# Shaping a minibinder against a PadR family regulator

A tryptophan, with arginines and small hydrophobic side chains nearby, marks a mostly helical site on a putative PadR family transcriptional regulator from Austwickia chelonae.

Target sequence: MFMKSGEYPEGWERVFLSYVTLRLLVTYPDDGNAVMTRLRNVGYRDLESSALYPLLKKMEKDGLITYQWGMPDQGPARRIFSLTDRGLEQVTRATERLNSVLSAMPFGEDESMGY

Starting minibinder, 94 residues: SNPGLSPEERAARNARIEERFVEVARELYLLLRYGDLSPEDRKVLGAALVSAVNAFVFESQESLERAEALKEKLAGQPEIAGLIQEAISLIRAL

This is the structural model for those sequences.
Amino acid sequence: MFMKSGEYPEGWERVFLSYVTLRLLVTYPDDGNAVMTRLRNVGYRDLESSALYPLLKKMEKDGLITYQWGMPDQGPARRIFSLTDRGLEQVTRATERLNSVLSAMPFGEDESMGY
Amino acid sequence: SNPGLSPEERAARNARIEERFVEVARELYLLLRYGDLSPEDRKVLGAALVSAVNAFVFESQESLERAEALKEKLAGQPEIAGLIQEAISLIRAL
Repeated sequence: MFMKSGEYPEGWERVFLSYVTLRLLVTYPDDGNAVMTRLRNVGYRDLESSALYPLLKKMEKDGLITYQWGMPDQGPARRIFSLTDRGLEQVTRATERLNSVLSAMPFGEDESMGY
Repeated sequence: SNPGLSPEERAARNARIEERFVEVARELYLLLRYGDLSPEDRKVLGAALVSAVNAFVFESQESLERAEALKEKLAGQPEIAGLIQEAISLIRAL
């Protein structure tokens, strides 16, 4: 059932990649190459631009992120992505829900050790 | 849907729904870990729980539909299927 699209992982991996991307942008806005580097550093080591940029485009179309053109002193203009208010609300809610569920289901440890 | 609620009433309602979802998810988790289930039913329950949690956490319609389909495979476990249905209904109420 789970087929790769041509650009990024399907199903669970795609929703989690979107979530991690939003989490990275919470701390500060960044251009797409920097986002890709940060995602590779947190474990998406084989991530390619062909998977990331369509995801960013979808997140923009869904109103979760936006961009402004960055005009550096040197080099070409680049898109600087940041969260919208909707994006911040969604990532905040997802984080709270994830924490609540995980607290109810102790990972790796049985409940007898937790008491 | 509840179009007649104030913002405060809607927030309180949603908080209760979310708390109930977490309780239901915990019950399913305990059944997954400690229930007397066939290997096939345990595999299906695990997938259904992950799908329901993804639907709740990430607001994923695809995961909600998967949880619904997996629930049908557990018709022989009516307590478990009932809990999965409650989880689905709680997500839809949000």

Every structure and binding outcome here comes from computation rather than experiment. Each mutant is built from and compared with the template, meaning the best design so far, and its replacements carry forward only if it becomes the new template.

## L30→V + V57→T

Could L30→V + V57→T boost binding to the target?

No, predicted binding falls. On binder helix 2, T57 rests against target A94, R97 and L98 just as valine does, but its hydroxyl may suit this largely nonpolar spot less well. Binder position 30 makes no lasting contact either way.

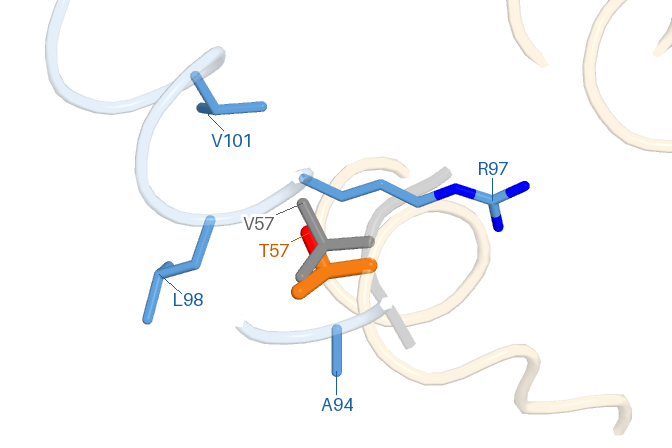
V57→T beside target A94, R97 and L98, with the old side chain gray, the new one orange and target residues blue. Dashes in these pictures mark polar contacts in a single prediction; the description keeps to bonds found in a majority of the models.

## R26→Y + Y29→M + L30→V + R33→Y

Consider R26→Y + Y29→M + L30→V + R33→Y. Does it raise, lower or preserve binding?

It lowers predicted binding sharply. On binder helix 1, R26 and Y29 hydrogen-bond to the target backbone at A104 and P106, respectively. Their replacements only lean on target M105, and the binder shifts, perhaps for want of those anchors.

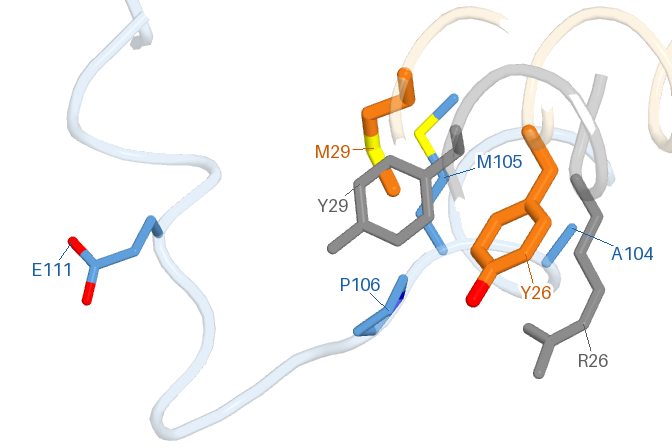
R26→Y + Y29→M near target A104, M105 and P106.

## V50→M + N54→A

Is the V50→M + N54→A mutant a weaker or stronger partner?

Stronger, by prediction, and it becomes the template. On binder helix 2, V50 has no steady partner and N54 only grazes target W12. Now M50 lies against target P9 and W12, with a backbone hydrogen bond to the latter, and A54 also meets W12. Pairing a long, flexible side chain with a small one plausibly accommodates the broad indole ring.

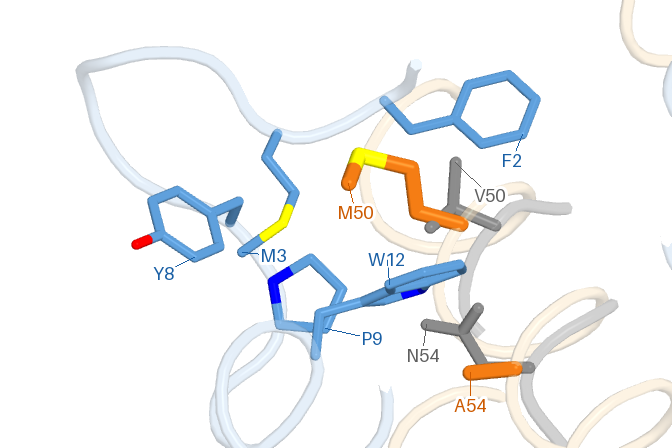
V50→M + N54→A near target Y8, P9 and W12.

## A47→G + E59→N

How does A47→G + E59→N affect the favourability of binding?

It goes down in the model. In the binder's loop, E59 forms salt bridges with target R93 and R97, which neutral asparagine cannot replace. Contacts with target W12 also fade. Binder position 47 stays off the interface, though glycine could loosen helix 2.

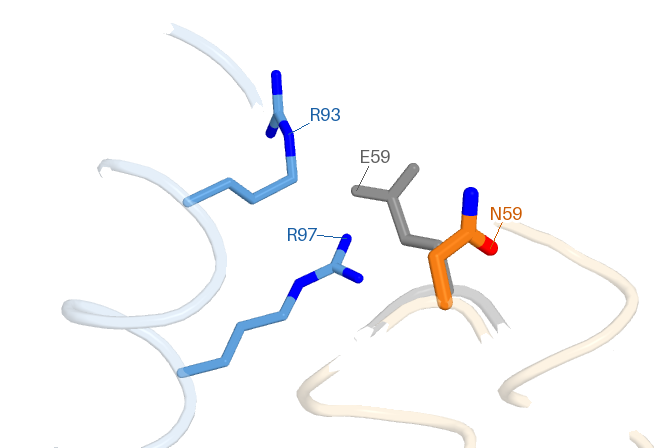
E59→N beside target R93 and R97.

## E18→F + R26→K

After E18→F + R26→K, does the binder attach better?

No, it is predicted to attach less well. Binder F18 lies against target R97 and S100 but gives up glutamate's salt bridge to R97. Binder K26 merely brushes target A104, losing arginine's hydrogen bond. The added packing apparently fails to repay these polar losses on helix 1.

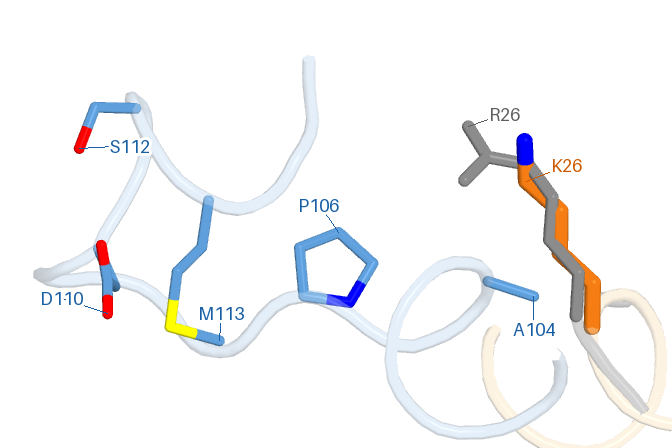
R26→K near target A104 and P106.

## F21→L + F56→R + V57→W + R66→M

Does F21→L + F56→R + V57→W + R66→M bind less well than the template?

Yes, far less well by prediction. No reliable placement emerges, so there are no new contacts to interpret. In the template, binder F56 and V57 both press on target R97, so a positive charge and a bulky ring there might bring repulsion and crowding.

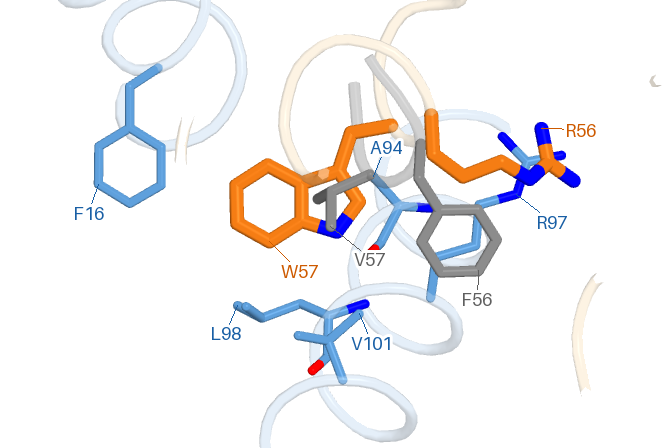
F56→R + V57→W with target A94, R97, L98 and V101.

## R33→K + V53→A + A54→D + S60→I

Could R33→K + V53→A + A54→D + S60→I strengthen binding?

No, computed binding drops steeply. Binder V53 spans target W12 and V101, whereas alanine hardly reaches V101. Binder D54 puts a carboxylate against W12, probably a costly place for a charge, and M50 loses its backbone hydrogen bond. New packing of binder I60 against target V15 does not rescue the mutant.

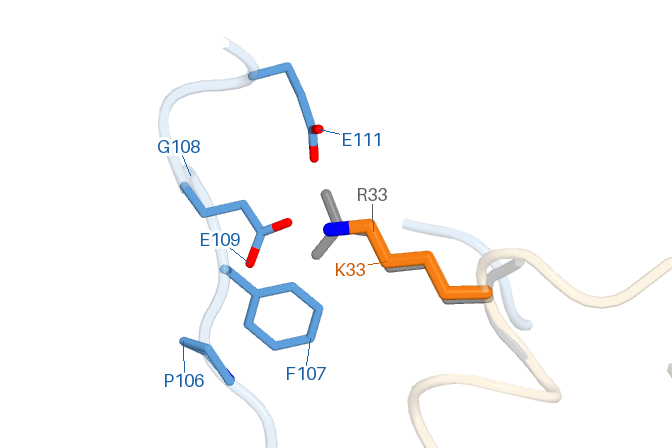
R33→K near target P106, F107, G108 and E109.

## R26→W + L49→F + V53→L + R66→F

Consider R26→W + L49→F + V53→L + R66→F. Does binding rise, fall or hold?

It falls a long way in the model. Binder W26 covers target A104, M105 and P106 but lacks arginine's hydrogen bond, while binder F49 loses leucine's contact with M105. Binder L53 trades target W12 for F16, and binder F66 reaches target Y8 and P9. The pose moves, suggesting that the extra bulk does not fit the original arrangement.

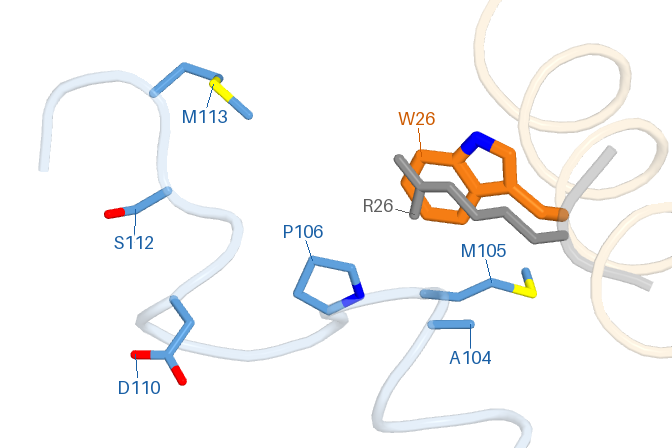
R26→W beside target A104, M105 and P106.

## F56→V + E59→M

Does F56→V + E59→M make a weaker or stronger partner?

Much weaker, the prediction says. Binder V56 keeps the backbone hydrogen bond to target R97 but loses the ring's packing against R97 and V101. Binder M59 forfeits the salt bridges to target R93 and R97. Both replacements loosen the hold on the same arginine, which may explain the size of the drop.

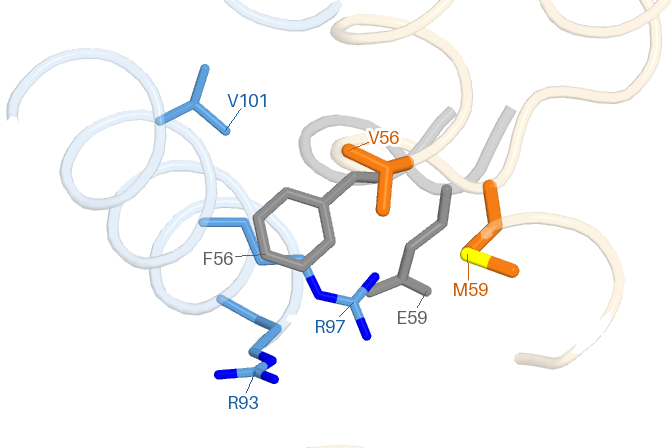
F56→V + E59→M with target R93, R97 and V101.

## A25→F + F56→Y + S60→D + S63→E

What does A25→F + F56→Y + S60→D + S63→E do to the favourability of binding?

It goes up in the model, and this mutant becomes the template. Binder F25 lies across target V101, A104 and M105, a hydrophobic patch that alanine scarcely reaches. D60 in the binder's loop and E63 on helix 3 add salt bridges to target R14 and touch target V15 and G11, respectively. Binder Y56 retains phenylalanine's contacts. Both packing and charge pairing may contribute, but no replacement is tested alone.

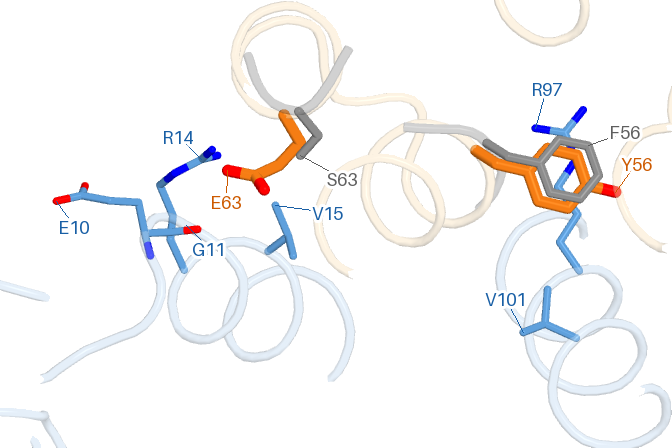
F56→Y + S63→E with target G11, R14, R97 and V101.

## M50→L + E59→R + D60→S + L94→E

Does the binder attach better after M50→L + E59→R + D60→S + L94→E?

No, it is expected to attach far less well. Binder R59 sets a positive charge beside target R97, probably turning attraction into repulsion, and binder S60 drops the salt bridge to target R14. Binder L50 still meets target W12, but the pose shifts and binder E18 also loses its pairing with R97.

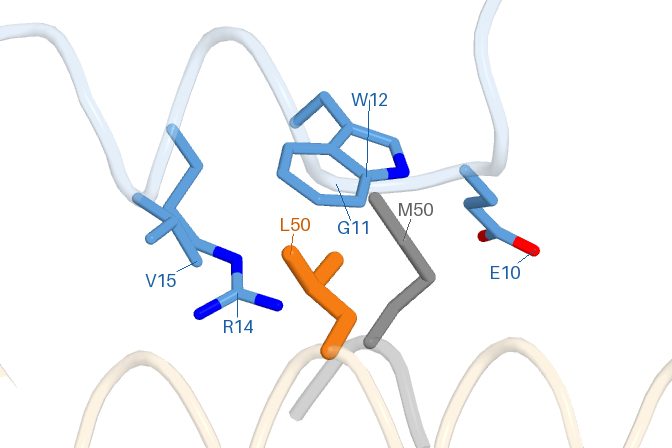
M50→L near target G11, W12 and V15.

## A54→W + Y56→V

Does A54→W + Y56→V bind less well than the template?

Yes, predicted binding is much poorer. Binder W54 contacts target W12 and F16, while binder M50 loses its hold on W12, as though crowded out. Valine at binder position 56 again gives up the packing against target R97 and V101.

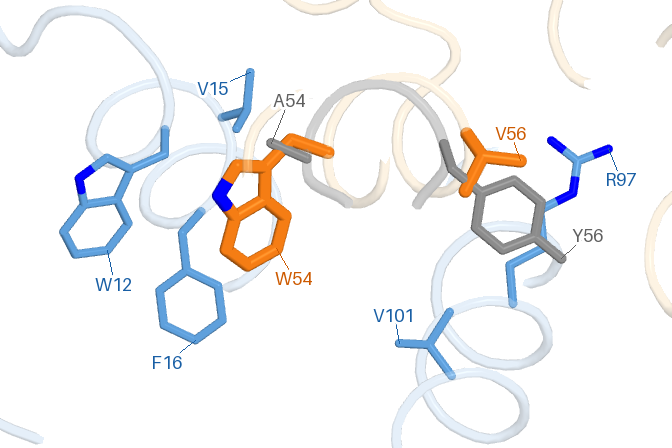
A54→W + Y56→V with target W12, F16, R97 and V101.

## E18→D + D60→V

Could E18→D + D60→V improve affinity?

No, it reduces predicted affinity. Binder D18 preserves the salt bridge to target R97, and binder V60 still touches target V15. However, target R14 loses its salt bridges to binder positions 60, 62 and 63, so disruption of this acidic cluster seems the likelier cause.

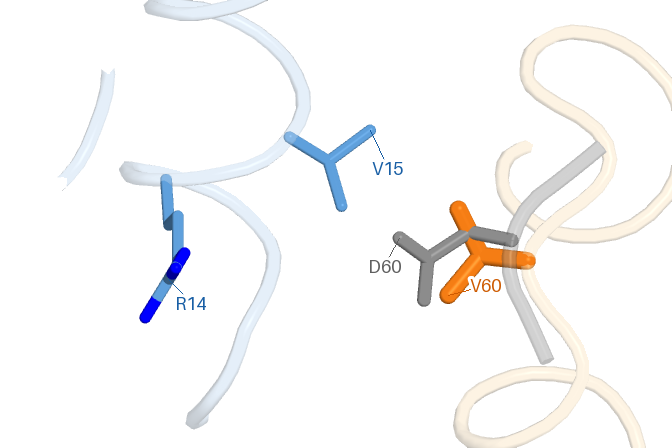
D60→V beside target R14 and V15.

## E18→W + M50→Q + A54→M + D60→S

Take E18→W + M50→Q + A54→M + D60→S. Is binding raised, lowered or preserved?

Greatly lowered, as computed. Binder W18 and S60 surrender the salt bridges to target R97 and R14, with W18 settling against target S100 and V101. Binder Q50 and M54 still touch target W12, but the backbone hydrogen bond disappears. The binder slides, and its F25 leaves target V101 and A104.

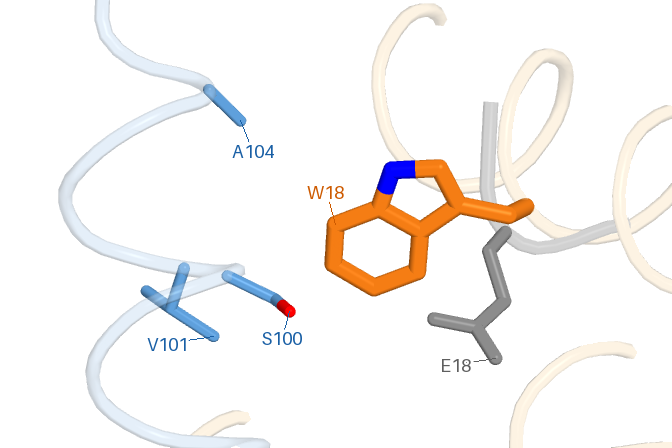
E18→W near target S100, V101 and A104, with the old binder laid onto the new pose.

## E18→M + Y29→H + Y56→D + F58→K

Is E18→M + Y29→H + Y56→D + F58→K a weaker or stronger partner?

Far weaker, by prediction. In the template, binder F58 nestles among target W12, V15, Y19 and A94, while binder Y56 covers target R97 and V101. Their charged replacements find no lasting partners, and the binder adopts a different pose, plausibly because its hydrophobic centre is gone.

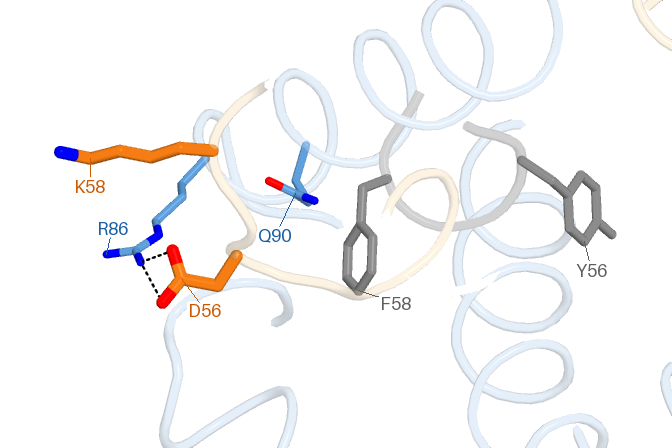
Y56→D + F58→K with target R86 and Q90, the old binder overlaid on the new pose.

## F25→A + M50→S + D60→S + R66→K

How does the favourability of binding respond to F25→A + M50→S + D60→S + R66→K?

It is predicted to decline. Binder A25 withdraws from target V101 and A104, S50 keeps only the backbone hydrogen bond to target W12, and S60 loses the salt bridge to target R14. Binder V22, Y29 and L49 regain earlier contacts, which may cushion the loss.

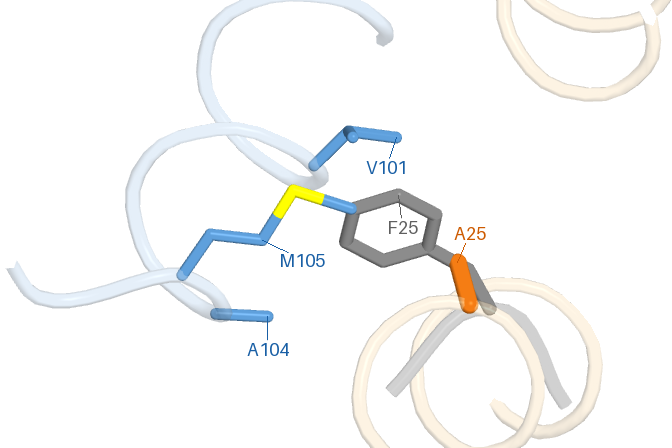
F25→A beside target V101, A104 and M105.

## F25→A + Y56→F + E59→D + R66→E

With F25→A + Y56→F + E59→D + R66→E, does the binder attach better?

No, modelled attachment weakens. Binder A25 again vacates the hydrophobic patch, while F56 keeps tyrosine's contacts. Binder D59 retains the negative charge yet loses the salt bridges to target R93 and R97, suggesting that glutamate's extra length matters.

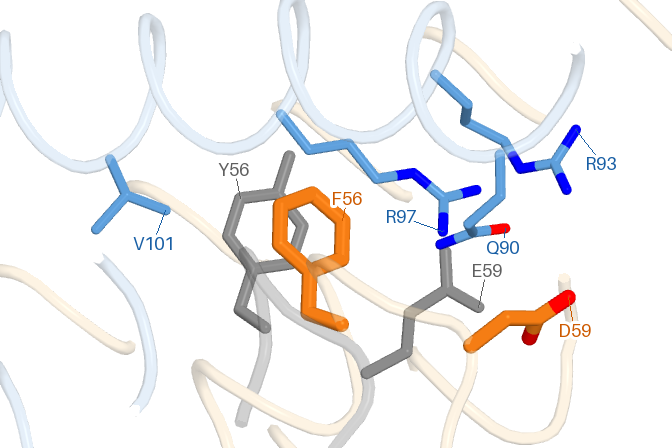
Y56→F + E59→D with target Q90, R93, R97 and V101.

## What does this target want from a binder?

The best design carries A25→F + V50→M + N54→A + F56→Y + S60→D + S63→E. It is predicted to bind far better than the start, with a confidently modelled interface.

Final sequence: SNPGLSPEERAARNARIEERFVEVFRELYLLLRYGDLSPEDRKVLGAALMSAVAAYVFEDQEELERAEALKEKLAGQPEIAGLIQEAISLIRAL

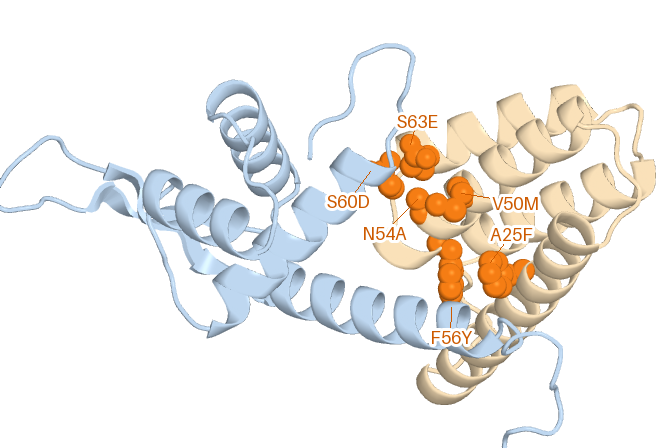
The final complex, with the target pale blue, the binder pale orange and side chains that differ from the start as orange spheres.

The predictions favor a hydrophobic centre on binder helix 2. Flexible M50, compact V53 and small A54 surround target W12. Phenylalanine or tyrosine at binder position 56 covers target R97 and V101, nonpolar V57 meets target A94 and L98, and aromatic F58 reaches target V15 and Y19. On binder helix 1, the rings of F25 and Y29 extend the packing toward target M105, while R26 bonds to the target backbone.

Around that centre, they favor acids facing the target's arginines: binder E18 toward R97, the long side chain of E59 toward R93 and R97, and D60, E62 and E63 toward R14.

Because replacements come in groups, the warnings for single positions are inferences. The predictions argue against removing or reversing those negative charges, losing the rings at binder positions 25, 56 and 58, putting bulk or charge at 54, and trading the polar contacts at 18 and 26 for larger hydrophobic side chains.